Fitting a nanobody to the UPF0235 protein glr3835

How does a binder cover an oily surface that has charges around its edge? That is the problem posed by this site on UPF0235 protein glr3835, from Gloeobacterales. Helical alanine, leucine and phenylalanine residues lie beside a short loop, with glutamate, arginine and lysine nearby. Burying the nonpolar groups tends to help, while stripping water from an unpartnered charge is costly. All structures and binding effects here come from computation, not experiment.

Target sequence: MRSPLPPMPDPEAFPPGAVSVDAGGITLTVWAQPRASCSEVVGWQQNAFKVRLAAPPVEGKANAECVALIAAFFGVPRRQVSLVQGQQGRHKKIRIEAPADLLLVALQKLS

Starting nanobody: EVQLVESGGGVVQPGGSLRLSCVASRINFRLTIWAWYRQTPGNQRDWLATISLIGITNYADSVKGRFTVSRDNAKNTVYLQMNSLRPEDTALYYCRDENSDYWGQGTLVTVSS

A model of the two together, with the target as the first chain:
């Protein structure tokens, strides 16, 4: 028996607590490291989606850059990506509003 | 200052191929989605292709299977490989940072027998 295409990747394929899926998209646990030499996606570390940000951690600059990097990673408009938790910390919850199957496929390319 | 330089256009016969390049300078190339558009005289710019940071692509139906977008993040460059070209592909071609309102001068592609 064949699955409908595209198949939804199993959320358990990702680190525990790192990805939460619902009808409108996903919520991603992100570990942000500011003051890096460049902005980049590192990959999975310590049950989080690790990113490095060139921006300093002042006045929302790092948060804005984190949102921009995540939007560019998934190929979605920036308005569909928002910081929903962790504005002051390095561990953040980032909401991405797009078809979840497409978002999960993008995450699988990191492994 | 943001600068986008498209190149690689020219005259080709139907069925031919061209590879377009777009070099971006003084911009955080990785923080955005890159796209290709084209425009014929008297018409709006038509979207052709989009590419994400990690190479996830989307194409307009009119070019799907014939055009391939790619990016080289180390060189701040976006490419459009155009195969099986048709006379209706004749247009001015632009690359674009999808988070900006800038349009460069474009590169002209002419497909004629």
């Amino acid at each position: 028996m064949r699955s409908p295409l595209p198949p939804m990747p199993d959320p358990e394929a990702f680190p525990p607590g790192a990805v939460s899926v619902d009808a409108g998209g996903i919520t991603l646990t992100v570990w942000a490291q500011p003051r890096a030499s460049c902005s980049e996606v590192v990959g999975w570390q310590q049950n989080a989606f690790k990113v490095r940000l060139a921006a300093p951690p002042v006045e929302g600059k790092a948060n804005a850059e984190c949102v921009a990097l995540i939007a560019a990673f998934f190929g979605v408009p920036r308005r569909q990506v928002s910081l929903v938790q962790g504005q002051q910390g390095r561990h953040k919850k980032i909401r991405i509003e797009a078809p979840a199957d497409l978002l999960l496929v993008a995450l699988q390319k990191l492994s | 200052e943001v600068q986008l330089v498209e190149s690689g256009g020219g005259v080709v016969q139907p069925g031919g191929s061209l590879r377009l390049s777009c070099v971006a300078s003084r911009i955080n190339f990785r923080l955005t989605i890159w796209a290709w558009y084209r425009q014929t005289p008297g018409n709006q710019r038509d979207w052709l292709a989009t590419i994400s940071l990690i190479g996830i692509t989307n194409y307009a139906d009119s070019v799907k299977g014939r055009f391939t977008v790619s990016r080289d993040n180390a060189k701040n460059t976006v490419y459009l490989q155009m195969n099986s070209l048709r006379p209706e592909d004749t247009a001015l071609y632009y690359c674009r940072d999808e988070n900006s309102d800038y349009w460069g001068q474009g590169t002209l592609v002419t497909v004629s027998s």

Numbering runs sequentially along each chain, without an antibody scheme. In the starting model, binder CDR1 sets L31 against target E65 and L69, and I33 against target G75 and V76. In CDR2, L53 rests on target A72 and F73 and forms a backbone hydrogen bond with A72. Binder I54 also meets F73, and both I54 and I56 reach target A106 and K109. Every substitution is in the binder, and each candidate is compared with the baseline, the best design up to that point.

1. Is a variant with E to Q at position 98 and N to D at position 99 going to bind the target worse? Prediction: No, about equally, so the baseline stays. The pair moves a negative charge one step along CDR3. Position 98 has no steady contact either way, while D99 brushes target P77 as well as the R78 that N99 brushed. Binder I33 gains contact with target A72, to no clear benefit.

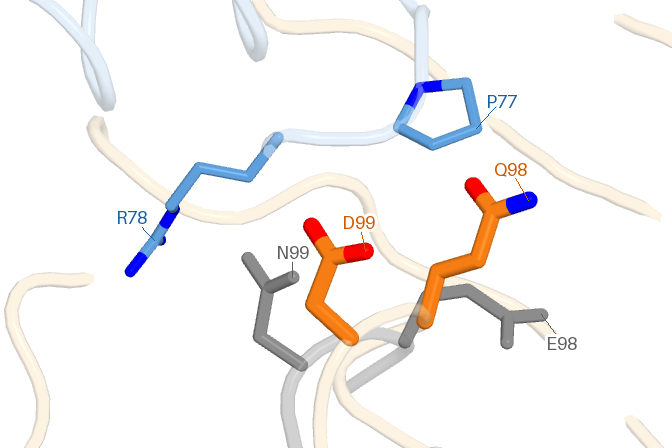
E to Q at 98 and N to D at 99 near target P77 and R78, with old side chains gray, new ones orange and target residues blue. In every panel, a dashed line is a polar contact in that particular model; the discussion ignores those that don't recur across predictions.

2. What does N to D at position 99, alone, do to complex formation? Prediction: It is strongly disfavoured, and the model finds no reliable placement for the binder. An acid near target R78 looks attractive, but here it adjoins binder E98. The slight contact of N99 with R78 does not explain so large a loss.

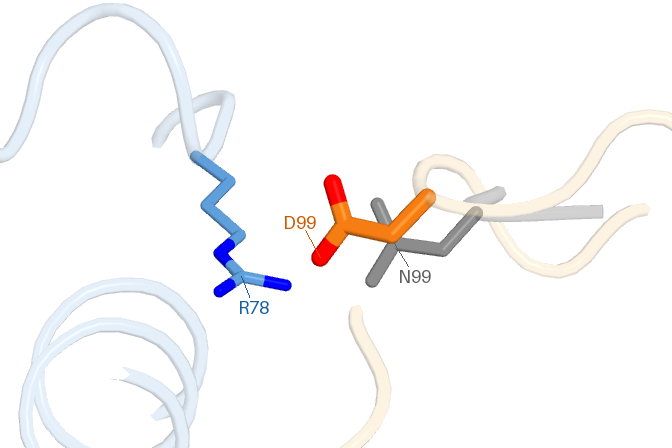
N to D at 99, with target R78.

3. Imagine a binder that differs from the baseline only by T to V at position 32. How would its affinity compare? Prediction: Much higher, and this becomes the baseline. Valine replaces a hydroxyl with a methyl group and, like threonine, only grazes target A72. The gains appear elsewhere: binder I33 settles against A72, and N99 hydrogen bonds to the backbone of target R78. Valine may help by seating CDR1 better.

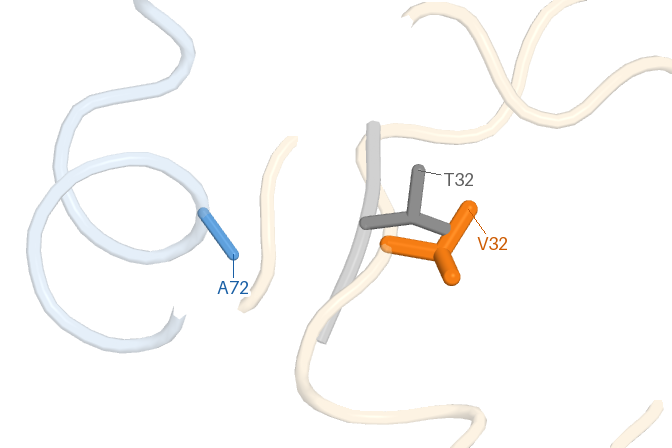
T to V at 32, with target A72.

4. Does E to Q at position 98 weaken binding in this background? Prediction: Yes, greatly, and the binding arrangement becomes uncertain. E98 has no steady target contact, so no broken interaction accounts for this. The substitution leaves positions 98 and 99 without an acid, which may matter near the positive target R78.

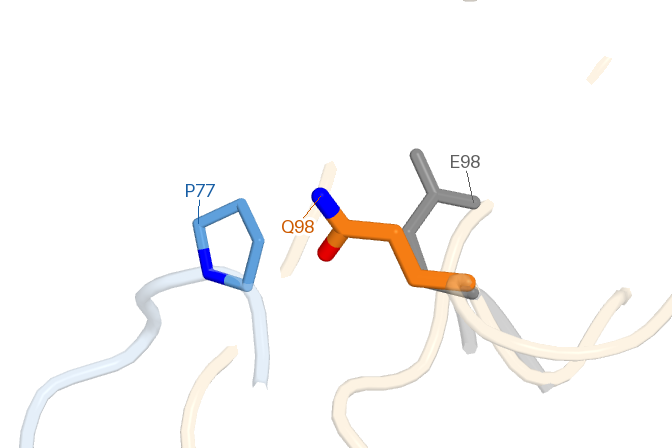
E to Q at 98, with target P77.

5. How do I to V at position 33 and N to D at position 99 affect complex formation? Prediction: It is favoured, and both are carried forward. The smaller V33 keeps contact with target G75, where isoleucine also reached A72 and V76. D99 retains the hydrogen bond to the backbone of target R78 and adds a salt bridge to its side chain. That pairing may help, but the credit cannot be divided, and the same aspartate fares poorly in candidate 2.

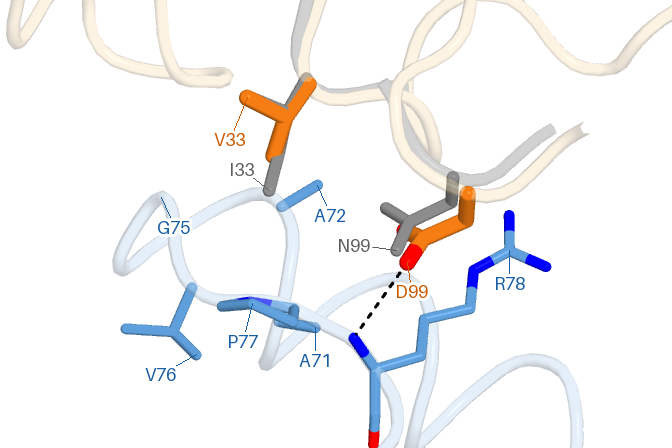
I to V at 33 and N to D at 99, with target A72, G75, V76 and R78.

6. Suppose the baseline takes V to I at position 32 and E to Q at position 98. How would its affinity compare? Prediction: Higher, and the pair joins the baseline. I32 lightly touches target R78 as well as A72, and Q98 now skims target G75, V76 and P77. Binder D99 loses its salt bridge to R78, so the gain does not depend on that bridge. Unlike in candidate 4, Q98 has an acid beside it, though neither substitution is isolated here.

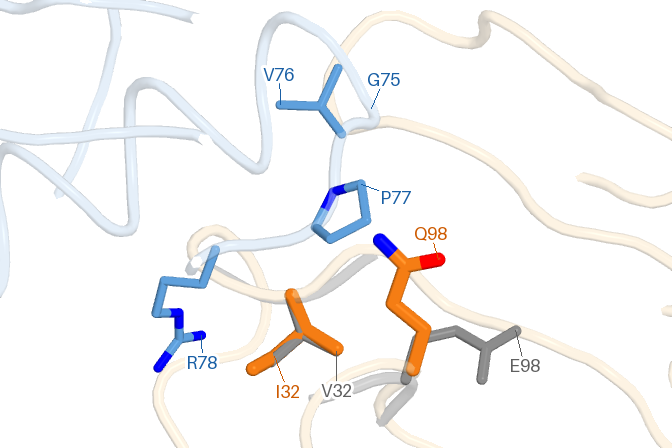
V to I at 32 and E to Q at 98, with target G75, V76, P77 and R78.

7. Is a variant with N to T at position 28 and L to D at position 53 going to bind worse? Prediction: Yes, far worse, with no dependable docking. In the baseline, N28 hydrogen bonds to target S39 and L53 covers target A72 and F73. Putting a carboxylate on that nonpolar patch is probably costly, and the shorter threonine may also miss S39.

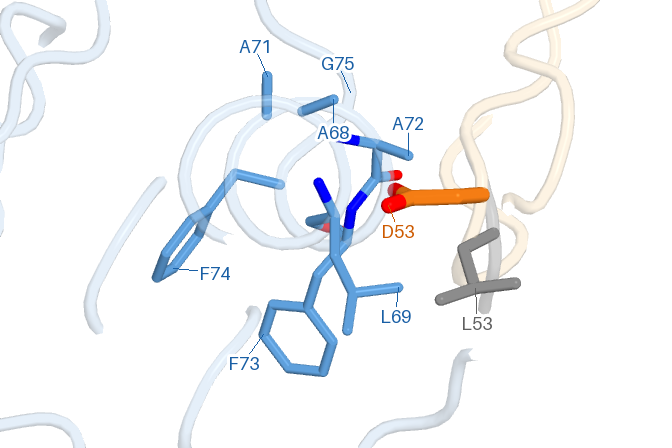
L to D at 53, overlaid on the baseline pose, with target L69, A72 and F73.

8. What does returning D to N at position 99 do to complex formation? Prediction: It is strongly disfavoured, and the binder has no settled position. D99 lies against target P77 and R78 and hydrogen bonds to the R78 backbone. Asparagine makes that bond in candidate 3, so charge is the likelier issue. As in candidate 4, neither 98 nor 99 is acidic.

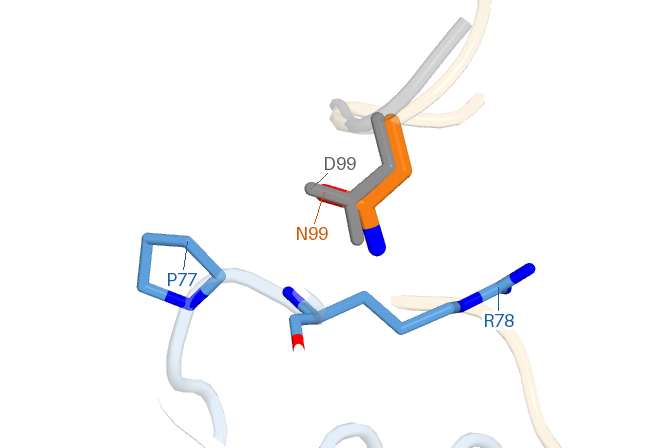
D to N at 99, overlaid on the baseline pose, with target P77 and R78.

9. Picture the baseline with R to F at position 30 and S to G at position 52. How would its affinity compare? Prediction: Much lower. F30 presses on target S39, replacing arginine's light contacts with C38, S39, E40, L69 and A72. G52 no longer brushes target F73 or F74. Although binder Q98 gains packing with target P77, N28 loses its bond to S39, V33 leaves A72 and L53 leaves F73. The pair seems to unseat its neighbours.

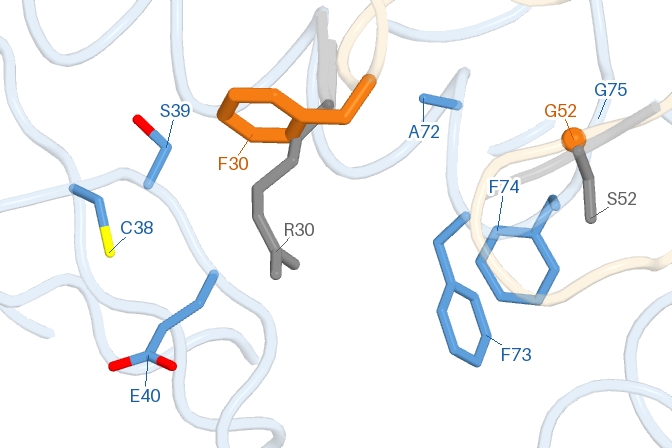
R to F at 30 and S to G at 52, with target S39, E40, A72 and F73.

10. Does L to F at position 31 weaken binding? Prediction: Yes, severely, and no convincing complex emerges. L31 fits against target E65, A68 and L69 while its backbone hydrogen bonds to target R78. Phenylalanine is also hydrophobic, so the likely problem is shape: a broad, rigid ring may not fit where leucine does.

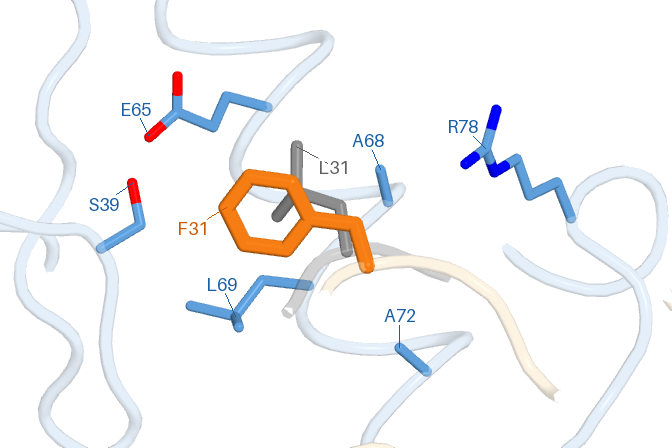
L to F at 31, with target E65, A68, L69 and R78.

11. How does V to G at position 33 affect complex formation? Prediction: It is heavily disfavoured, leaving the binder's placement in doubt. V33 sits against target A72 and G75, small residues that let a side chain approach closely. Glycine removes that packing and may also loosen the binder's backbone.

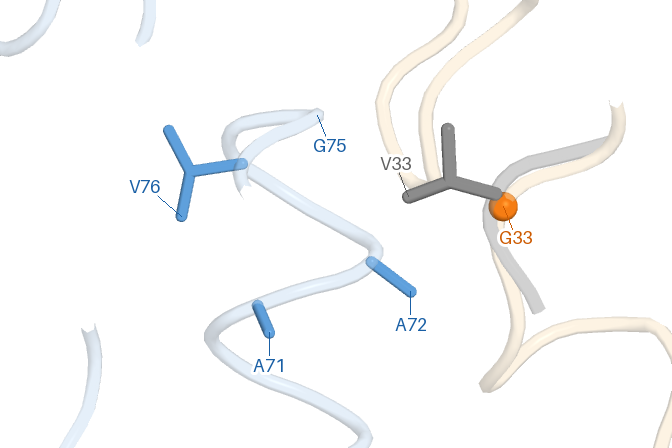
V to G at 33, overlaid on the baseline pose, with target A72 and G75.

12. Imagine L to W at position 31 together with V to Y at position 33. How would affinity compare? Prediction: Far lower, with no trustworthy pose. Large aromatics replace the compact side chains that meet target L69, A72 and G75. Crowding is plausible, as with F31, but either substitution could be responsible.

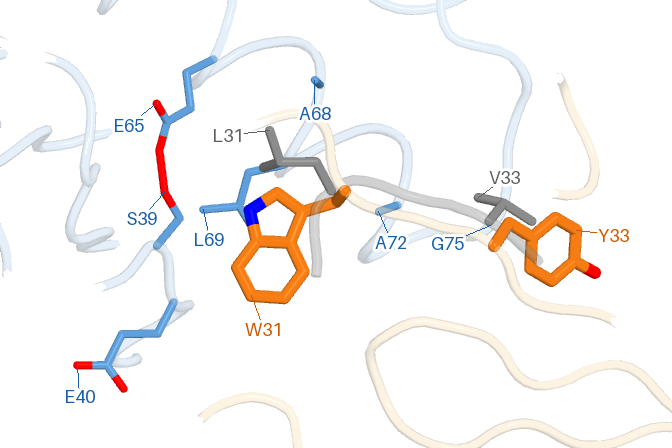
L to W at 31 and V to Y at 33, with target E65, L69, A72 and G75.

13. Is a variant with I to G at position 32 and Q to F at position 98 going to bind worse? Prediction: Yes, much worse. G32 still grazes target A72 but loses R78, and F98 skims only target P77, giving up G75 and V76. A new salt bridge from binder D97 to target R78 does not compensate. Losing the branched side chain at 32 may leave CDR1 less well supported.

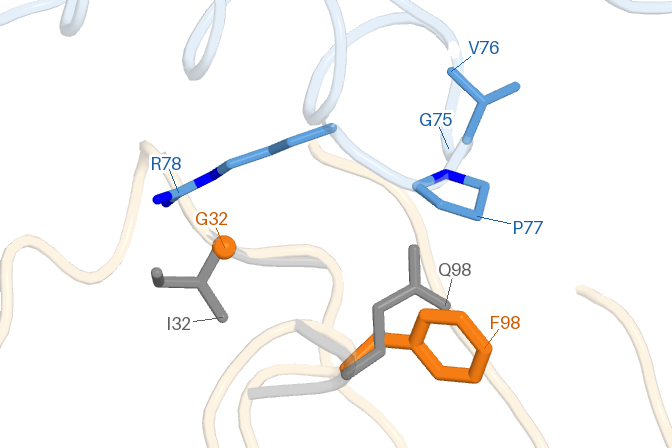
I to G at 32 and Q to F at 98, with target G75, V76, P77 and R78.

14. What do I to V at position 32 and Q to R at position 98 do to complex formation? Prediction: It is strongly disfavoured, and the model cannot place the binder with confidence. Valine serves well in earlier baselines, so suspicion falls on arginine. It brings a positive charge to where Q98 skims the loop leading to target R78, and may be repelled.

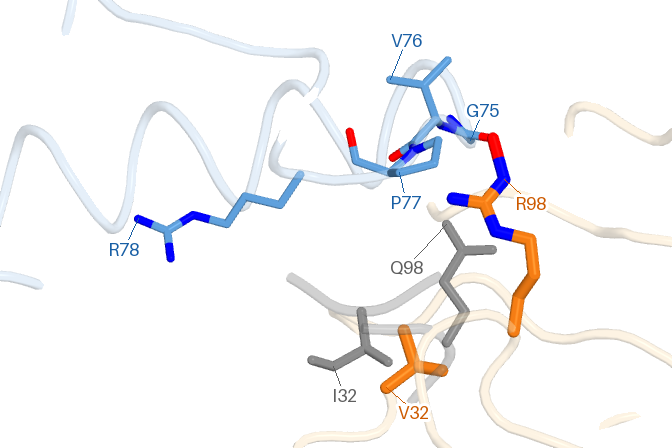
I to V at 32 and Q to R at 98, with target G75, V76, P77 and R78.

15. Consider a binder that differs only by I to P at position 32. How would its affinity compare? Prediction: Much lower. The light contacts with target A72 and R78 disappear, as does the backbone hydrogen bond from binder L31 to R78. Proline restricts the backbone and probably bends this part of CDR1 out of position.

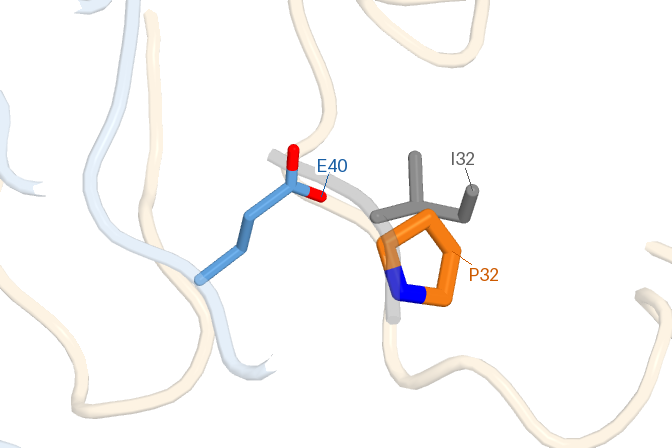
I to P at 32, with the baseline laid onto the new pose and target E40 drawn.

16. Do R to S at position 30 and I to F at position 32 weaken binding? Prediction: Yes, greatly. S30 no longer reaches target C38 or E40. F32 leans on target R78 and binder I54 gains contact with target A106, but the L31 backbone bond to R78 is lost. The ring may displace that arginine, although the effect of S30 cannot be separated out.

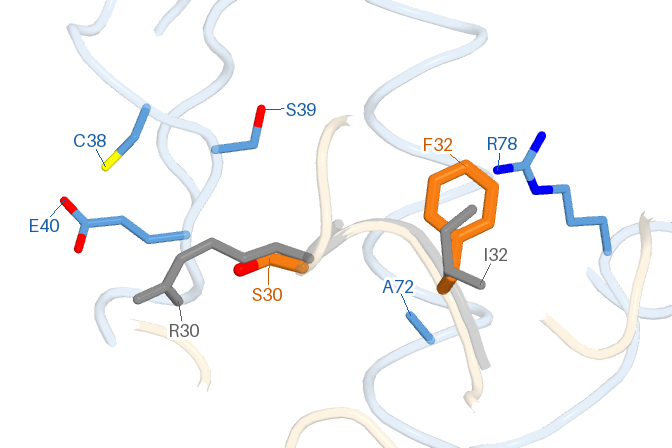
R to S at 30 and I to F at 32, with target C38, S39, E40, A72 and R78.

17. How do L to A at position 31 and L to S at position 53 affect complex formation? Prediction: It is heavily disfavoured, with no well-defined docking. Together the leucines cover the target helix from E65 to F73. Alanine and serine are probably too short to bury that surface.

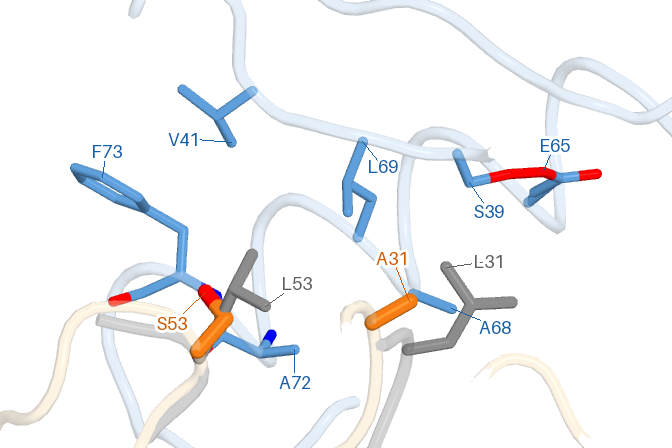
L to A at 31 and L to S at 53, with target E65, L69, A72 and F73.

18. Imagine L to Y at position 31 with V to R at position 33. How would affinity compare? Prediction: Far lower, and the geometry of the complex is uncertain. Tyrosine again puts a ring where leucine meets target A68 and L69. Arginine puts a long, charged chain where valine meets target A72 and G75. Either could spoil the close fit.

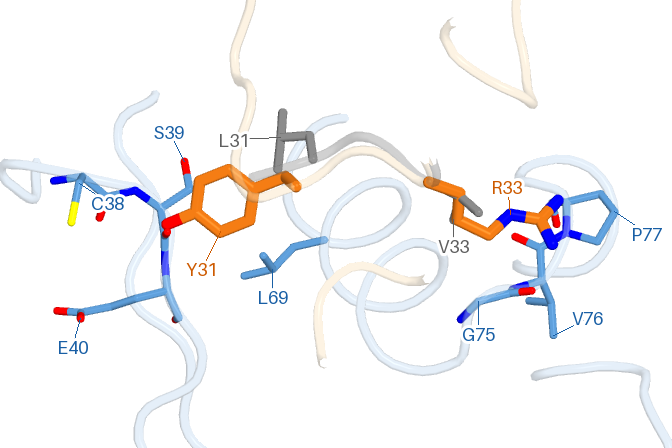
L to Y at 31 and V to R at 33, overlaid on the baseline pose, with target L69, G75 and V76.

19. Is a variant with R to K at position 30 and I to Y at position 54 going to bind worse? Prediction: Yes, far worse, with no reliable binding mode. Lysine keeps the charge but lacks the broad guanidinium group of R30, which brushes target C38 to E40. Tyrosine may be too bulky where I54 meets target F73 and K109. Their separate effects are unknown.

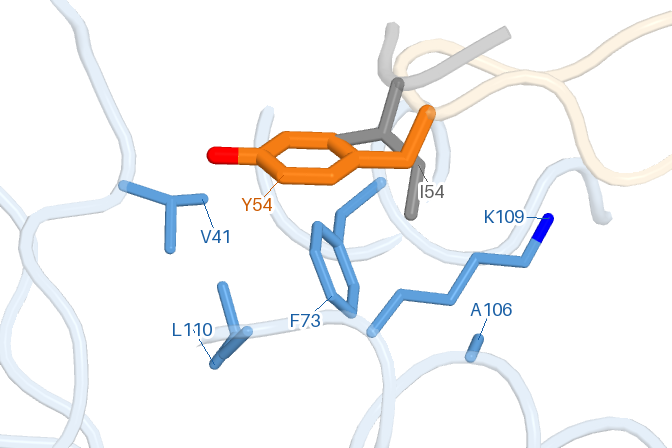
I to Y at 54, with target F73, A106 and K109.

The best design overall is candidate 6, with a confidently modelled interface and predicted binding far better than the start. It carries T to I at position 32, I to V at position 33, E to Q at position 98 and N to D at position 99.

Final nanobody: EVQLVESGGGVVQPGGSLRLSCVASRINFRLIVWAWYRQTPGNQRDWLATISLIGITNYADSVKGRFTVSRDNAKNTVYLQMNSLRPEDTALYYCRDQDSDYWGQGTLVTVSS

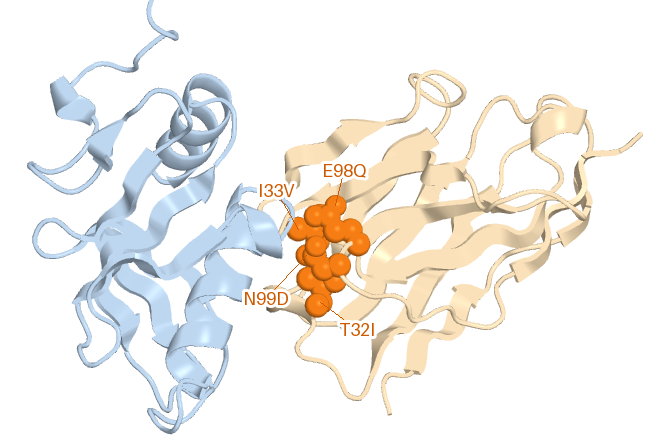
The final complex, with the target pale blue, the binder pale orange and side chains that differ from the start as orange spheres.

What does this target want from a binder? The predictions favour aliphatic side chains of moderate size across its nonpolar face. Binder L31 covers target E65, A68 and L69, V33 meets A72 and G75, and L53 lies on A72 and F73. Binder I54 and I56 extend that cover toward target K109. Position 32 makes little contact, yet does best with valine or isoleucine.

At the edges, the predictions favour keeping hydrogen bonds from binder N28 to target S39, from the L53 backbone to target A72, and from D99 and the L31 backbone to target R78. They also favour an acid at binder position 98 or 99, with Q98 and D99 the best pairing in the final background.

They disfavour phenylalanine at binder position 31, proline at 32, glycine at 33, and leaving both 98 and 99 neutral. Other aromatics at the interface, arginine at 33 or 98, polar residues at 53 and replacements for R30 also fare poorly, though they appear only in paired substitutions.